Q: How can a small helical protein grip a site made mostly of loops, where acidic and basic side chains lie among a few greasy ones? The target is dual specificity protein phosphatase 23 from Unionidae, possibly one domain of it, and the binder has 66 residues.

Target sequence: MASSSSKMPKNFSWVIDERLCGMGFPGQCENIMYLLENNVKCLISLSPEREPPVQDFKDLDFIPVKVLDFTPPSQEQIDHCLEVISKANIEGKAVGVHCAHGQGRTGTVLACYLVKFLNYSAKDAIQKIRLLRPGSIETSEQEQAIRDFDKRIHSPTD

Starting binder: QIYFSLYTEEQLEEMADDKRERSPELRERIERLEAEGSEKARRDAEFYRAVYELNLSFIDEYERRQ

Structure prediction before any mutation:
């Protein structure tokens, strides 16, 4: 009987145990198997150039969000990603976020999660994500988007 | 501004090579979307043009640093 072993995607790690992880491009079917085995049943894809092999895995919710390499997601895209994460977690599903290397675009979304849901400042969120996932947040524009998000979420309204 | 210090020289070379290799498929994709002409196709084409231009900019900066 032929069988396939699951395989952890490159640069895979949990940011919030059982709820939120980051990774590089999960280009093998075995990578998708690994995600499902670990209850990662929702995958946010930030790298529009390449689609991972998700078409044969009906239990995986695949959420493409088109973001240019080395740029941040827009503020609207950040809000969308965080809403997807929150909704999936309420349903008992873990969420994975990936781009090409799991560093720049991925790190930006993960830092914004800490800002919104764990009350981190932008500075502390950037520092925390880089500690957990070395090389994260690859450009000054990505850092600025996290700072802008922090300001927007925590600004007093008039 | 890209933090090039995050990458080894080998990683930068691989990134530049990959972007060069992917350029023809991006051009074809853009042309196909522009020919389709729908509003969604136009937005997608604008996005892939930005990817293409960013890839050229990355390659230029990498070569300047050599």
């Amino acid at each position: 009987m032929a069988s396939s072993s699951s395989k952890m995607p490159k640069n895979f790690s949990w940011v919030i145990d059982e709820r939120l992880c980051g990774m590089g491009f999960p280009g093998q079917c075995e990578n998708i198997m690994y995600l499902l085995e670990n209850n990662v049943k929702c995958l946010i894809s930030l790298s529009p150039e390449r689609e991972p092999p998700v078409q044969d895995f009906k239990d995986l919710d695949f959420i493409p969000v088109k973001v240019l390499d080395f740029t941040p997601p827009s503020q609207e895209q950040i809000d969308h990603c965080l809403e997807v994460i929150s909704k999936a977690n309420i349903e008992g599903k873990a969420v994975g976020v990936h781009c090409a290397h799991g560093q720049g675009r991925t790190g930006t979304v993960l830092a914004c999660y800490l800002v919104k849901f764990l009350n981190y400042s932008a500075k502390d969120a950037i520092q925390k994500i880089r500690l957990l996932r070395p090389g994260s947040i690859e450009t000054s524009e990505q850092e600025q988007a996290i700072r802008d998000f922090d300001k927007r979420i925590h600004s007093p309204t008039d | 501004q890209i933090y090039f210090s995050l990458y080894t020289e080998e990683q930068l070379e691989e990134m530049a090579d990959d972007k060069r290799e992917r350029s023809p498929e991006l051009r074809e994709r853009i042309e196909r979307l522009e020919a389709e002409g729908s509003e969604k196709a136009r937005r997608d084409a604008e996005f892939y043009r930005a990817v293409y231009e960013l890839n050229l900019s990355f390659i230029d900066e990498y070569e300047r640093r050599q």

A: Burying a charged or polar group costs it its water, so a binder generally has to supply replacement partners while also fitting the nonpolar surface. All structures and binding outcomes here come from computation, not from experiment. The starting binder has no reliable placement on the target.

Q: What does Asp44 to Glu do, in the binder's second helix?

A: It is predicted to diminish binding. The replacement keeps the negative charge and adds a methylene, but neither version settles into a dependable position, so contacts cannot explain the difference. The starting design stays.

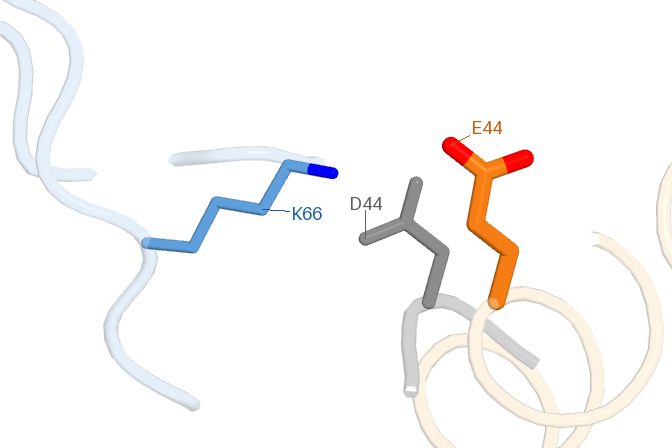
Asp44 to Glu beside the target's Lys66, with the old side chain in gray, the new one in orange and target residues in blue. The close-ups each come from a single predicted structure, whose polar contacts are dashed; the text counts only contacts that most of the models share.

Q: And Leu54 to Asn, in the same helix?

A: The predicted effect is positive. The binder now has a defined placement, in which Asn54 hydrogen bonds to the backbone of the target's Asp69. Leucine's side chain cannot make such a bond, so the amide plausibly helps locate the helix against this loop. This becomes the best design so far.

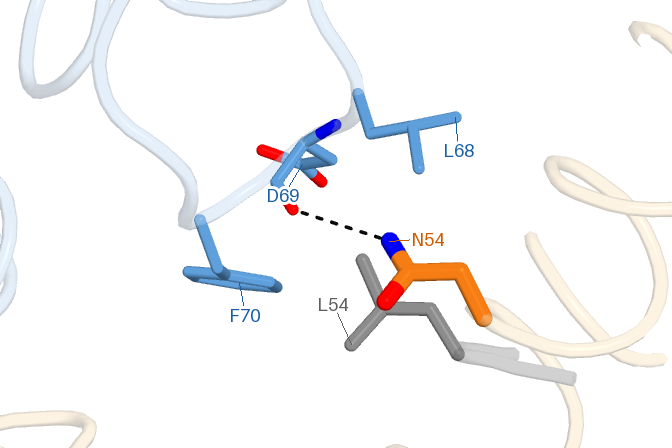
Leu54 to Asn with the target's Leu68, Asp69 and Phe70.

Q: What about Tyr3 to Lys, Tyr7 to Arg, Arg22 to Asn and Ala50 to Tyr together?

A: That variant ranks far worse, and its placement is uncertain. Before, Tyr3 lay along the target's Glu138 to Ser140, and Tyr7 hydrogen bonded to Glu138. Arg22 bonded to the backbone of the target's Glu49, while Ala50 touched its Leu68. With all these points disturbed, no single replacement can be blamed.

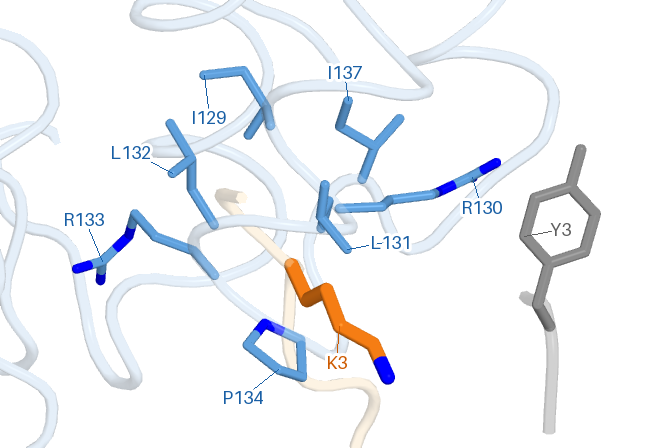
Tyr3 to Lys, laid onto the earlier design's pose, with target residues including Arg130, Arg133 and Ile137.

Q: How does Leu6 to Arg fare, in the binder's opening loop?

A: It is predicted to bind more weakly. Leu6 rested against the target's Glu138, and although arginine could in principle pair with that acid, the variant finds no dependable position. The contacts leave the reason open.

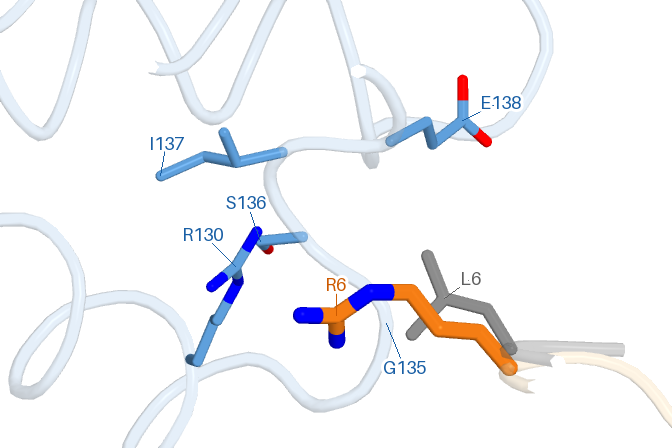
Leu6 to Arg with the target's Arg130, Ile137 and Glu138.

Q: And Ile2 to Leu, in that loop?

A: This ranks worse. Ile2 nestled against the target's Phe70 and Thr139, whereas Leu2 keeps no lasting contact, and the binder's Gln1 loses its backbone hydrogen bonds to the target's Ser140 and Glu141. Gains elsewhere, including a salt bridge from Asp18 to the target's Arg50, do not compensate. As the two residues are isomers, shape probably matters here beyond greasiness.

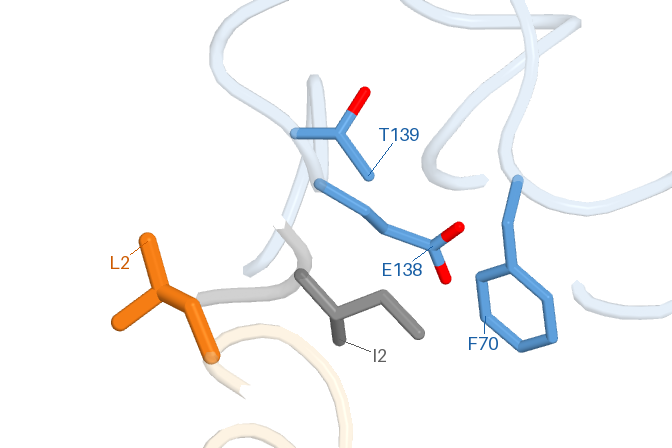
Ile2 to Leu with the target's Phe70, Glu138 and Thr139.

Q: What happens with Tyr3 to Asp?

A: The predicted effect is strongly negative, with no trustworthy placement. Tyr3 lay against the target's Glu138, Thr139, Ser140 and Glu143, hydrogen bonding to all but the threonine. A short acid offers less surface and brings negative charge toward two glutamates, a loss that the rest of this particular sequence apparently cannot absorb.

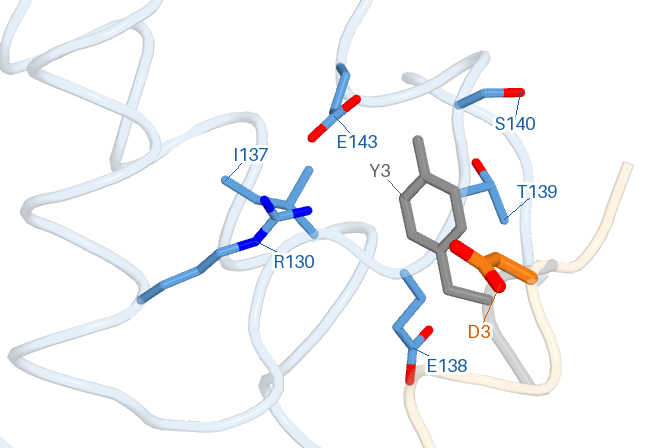
Tyr3 to Asp, laid onto the earlier design's pose, with target residues including Glu138, Ser140 and Glu143.

Q: Suppose Ile2 to Val, Leu6 to Met, Tyr48 to Val and Phe58 to Leu come together?

A: They are predicted to diminish binding sharply, and the model can no longer position the binder with confidence. Ile2 and Phe58 both met the target's Phe70, Leu6 met its Glu138, and Tyr48 only grazed its Pro48. Shrinking both partners of Phe70 may contribute, but the individual effects cannot be separated.

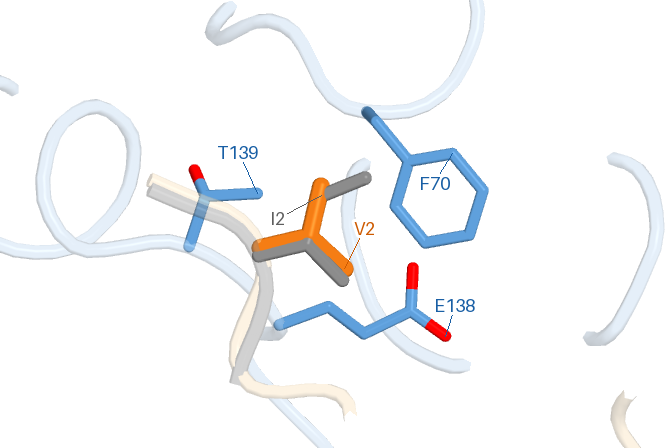
Ile2 to Val with the target's Phe70, Glu138 and Thr139.

Q: What of Tyr3 to Asp with Met15 to Arg, Arg29 to Glu and Asn54 to Ala?

A: This ranks far worse and lacks a settled position. Besides the tyrosine, it removes the methionine that touched the target's Phe70 and the amide that bonded to its Asp69 backbone. Arg29 only brushed the target's Glu49. Tyr3 to Asp alone already gives a large predicted loss, so little can be learned about the others.

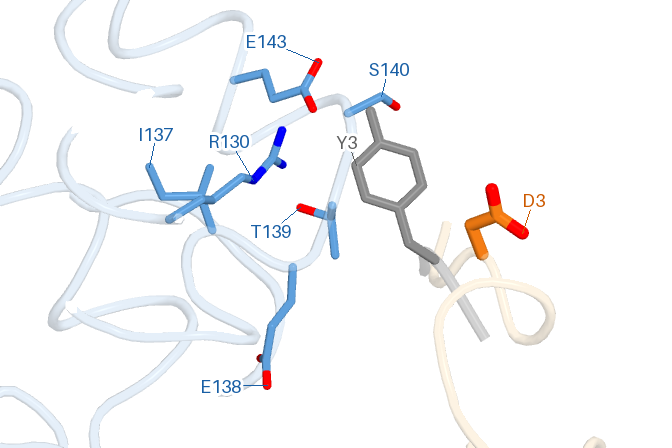
Tyr3 to Asp with target residues including Arg130, Glu138 and Glu143.

Q: And Tyr3 to Lys, Leu6 to Lys, Phe47 to Asp and Asn54 to Tyr?

A: The variant is predicted to bind much more weakly, with no reliable placement. Phe47 lay against the target's Pro48, Lys66 and Leu68, a surface that a small charged group would probably cover poorly. The Asn54 amide and both loop side chains beside the target's Glu138 also change, so the cause remains unresolved.

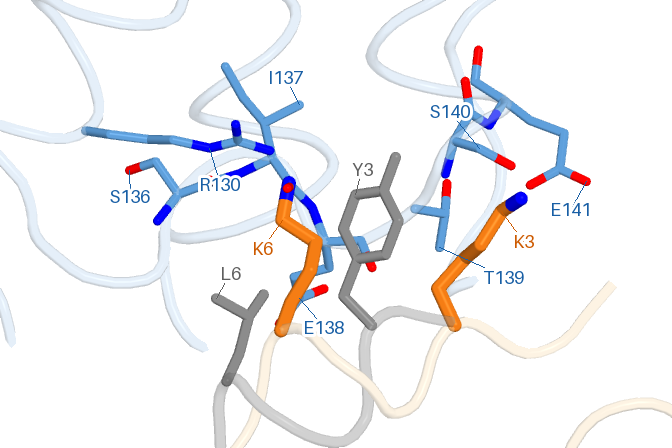
Tyr3 to Lys and Leu6 to Lys, laid onto the earlier design's pose, with target residues including Arg130, Glu138 and Glu141.

Q: What does Gln1 to Trp do at the binder's tip?

A: It is predicted to diminish binding greatly, leaving the placement in doubt. Gln1 used its backbone to hydrogen bond with the target's Ser140 and Glu141. Tryptophan has the same backbone atoms, so the contacts give no direct explanation, though its bulky ring may be hard to accommodate.

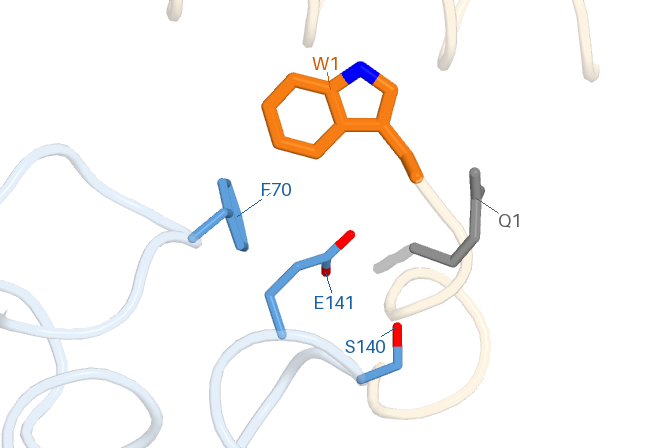
Gln1 to Trp, laid onto the earlier design's pose, with the target's Phe70, Ser140 and Glu141.

Q: How about Phe58 to Ala, in the second helix?

A: The predicted effect is negative. Ala58 still touches the target's Phe70, and the binder's Tyr62 now meets that ring too. A methyl group presumably covers the aromatic surface less well than a phenyl ring does, even with a neighbor's help.

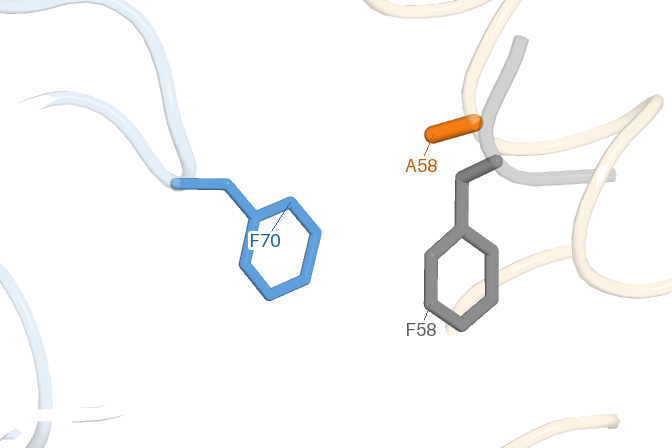
Phe58 to Ala with the target's Phe70.

Q: What comes of Tyr3 to Asp, Leu6 to Arg, Met15 to Lys and Leu56 to Arg?

A: Together they are predicted to boost binding, and all four carry forward into the best design so far. In the first helix, Lys15 gives up methionine's contact with the target's Phe70, touching its His101 and forming a salt bridge with its Glu138. The binder's Lys19 now meets Phe70. Arg6 lies against Glu138, though close to the like charge of the target's Arg130. Asp3 and Arg56 make no lasting contact, and the binder's tip lets go of the target's Thr139 and Ser140.

The replacements at positions 3 and 6 each rank worse alone, so their effects depend on context. The new salt bridge may support a different arrangement of the loop, but no variant isolates it.

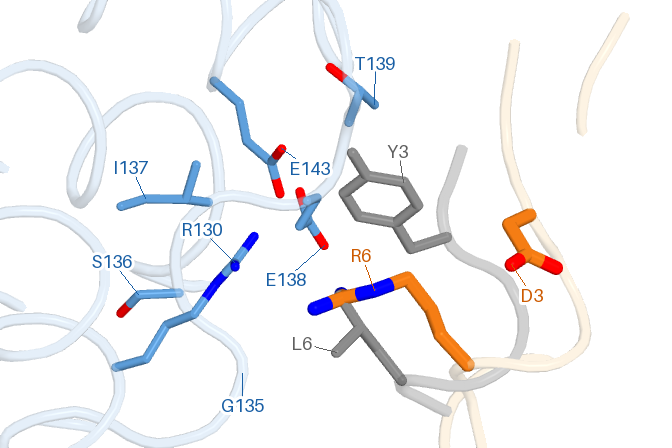
Tyr3 to Asp and Leu6 to Arg with target residues including Arg130, Glu138 and Glu143.

Q: And Ala50 to Val, in the second helix?

A: It ranks far worse. Both side chains touch the target's Leu68, so the contacts do not explain the drop. Valine may be too bulky for a close fit, and its branched side chain generally suits helices less well.

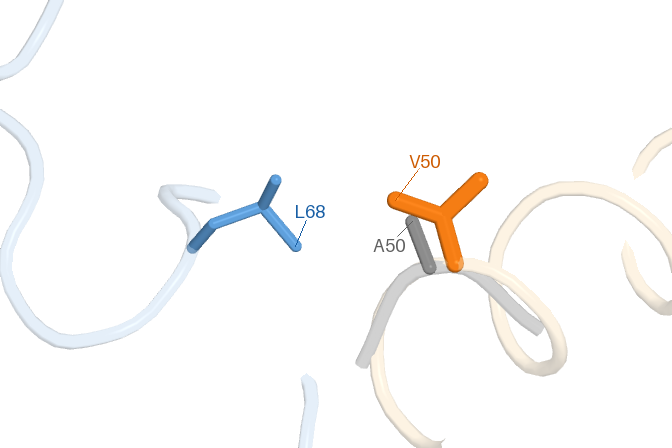
Ala50 to Val with the target's Leu68.

Q: What about Phe47 to Tyr, one turn earlier?

A: This is predicted to bind much more tightly and becomes the best design so far. The ring stays against the target's Lys66 and Leu68, and the residue now also touches and hydrogen bonds to its Glu49. The added hydroxyl likely supplies a polar partner without sacrificing the ring's fit. Elsewhere, Asp18 gains a salt bridge with the target's Arg50, while Lys19 leaves its Phe70.

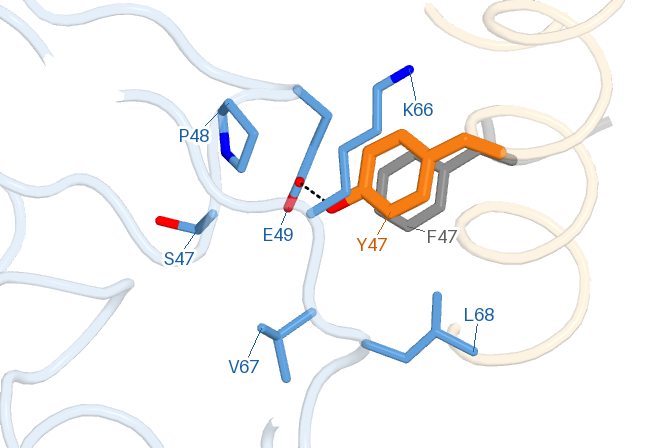
Phe47 to Tyr with target residues including Glu49, Lys66 and Leu68.

Q: How do Ile2 to Lys, Arg29 to Lys, Tyr48 to Phe and Asn54 to Gln fare?

A: Their predicted effect is strongly negative. Lys2 loses isoleucine's contact with the target's Phe70, Lys29 loses arginine's hydrogen bond to the backbone of its Glu49, and Gln1 releases its Glu141. Phe48 still touches Glu49, and Gln54 keeps the bond to the target's Asp69 backbone. The lost contacts are the more obvious suspects, though none is tested alone here.

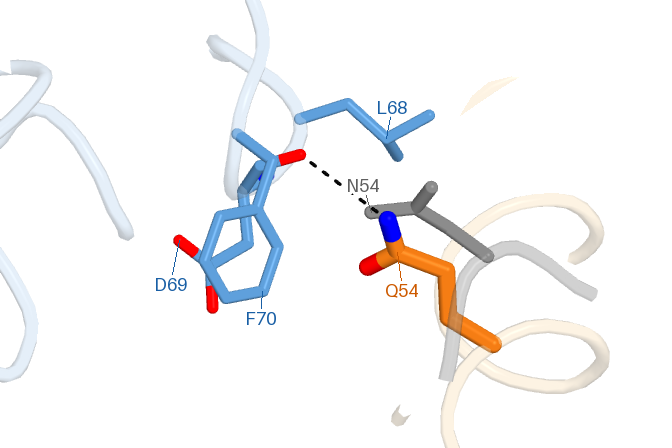
Asn54 to Gln with the target's Leu68, Asp69 and Phe70.

Q: And Asp44 to Gln?

A: It is predicted to diminish binding. Asp44 formed a salt bridge with the target's Lys66, whereas neutral Gln44 holds no steady contact. Charge probably matters, and since glutamate also ranks worse in the starting design, the shorter side chain may matter too.

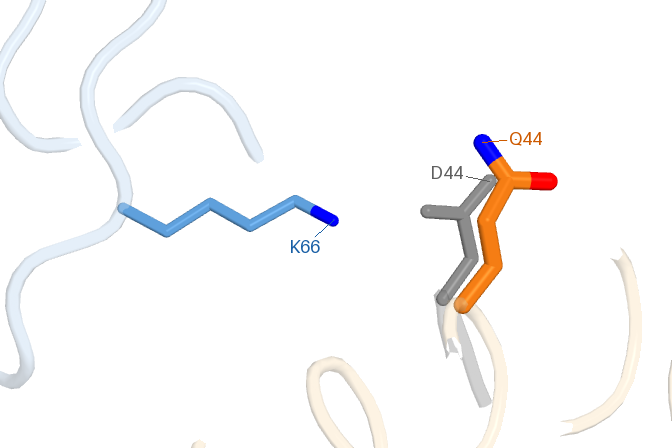
Asp44 to Gln with the target's Lys66.

Q: What does Ala50 to Val do with Tyr47 present?

A: The variant ranks far worse. Val50 still touches the target's Leu68, but Val51 loses that contact, Asn54 loses its bond to the target's Asp69 backbone, and Gln1 lets go of its Glu141. Tyr7 gains a contact with the target's Glu138. The pattern suggests that extra bulk nudges the helix away from the loop.

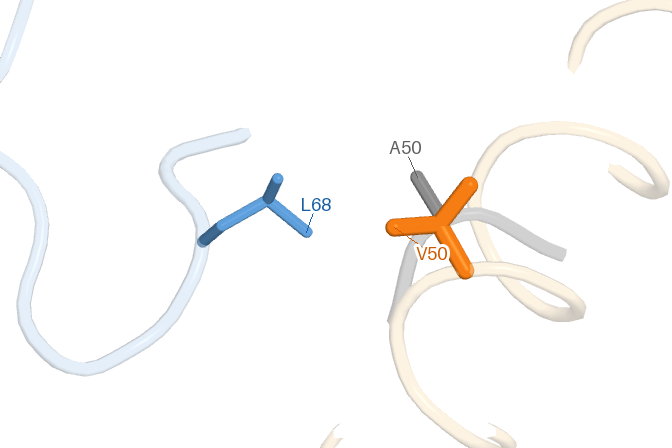
Ala50 to Val with the target's Leu68.

Q: Which design is best overall?

A: The one combining Tyr3 to Asp, Leu6 to Arg, Met15 to Lys, Phe47 to Tyr, Leu54 to Asn and Leu56 to Arg. It ranks far better than the start, and its predicted interface is confident.

Final binder: QIDFSRYTEEQLEEKADDKRERSPELRERIERLEAEGSEKARRDAEYYRAVYENNRSFIDEYERRQ

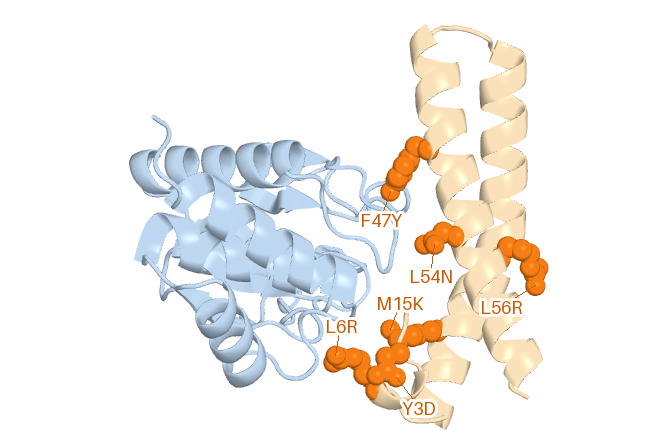
The whole final complex, with the target in pale blue, the binder in pale orange and side chains that differ from the start as orange spheres.

Q: What does this target want from a binder?

A: The predictions favor a second helix fitted closely to the target's loops. Tyr47 offers a ring for the target's Lys66 and Leu68 and a hydrogen bond for its Glu49. Small Ala50 sits against Leu68, Asn54 supplies an amide for the Asp69 backbone, and Asp44 pairs with Lys66. The target's Phe70 is best served by the nonpolar Ile2 and Phe58.

Around this core, the model pairs the binder's Lys15, Asp18 and Lys19 with the target's Glu138, Arg50 and Asp69, respectively, and its Tyr7 and Arg29 with Glu138 and the Glu49 backbone. None of these is tested singly.

The predictions argue against extra bulk at binder positions 1 and 50, reshaping Ile2, shrinking Phe58, and neutralizing or lengthening Asp44. Charges at positions 3 and 6 are favored only alongside other replacements, so the opening loop and first helix are best judged together.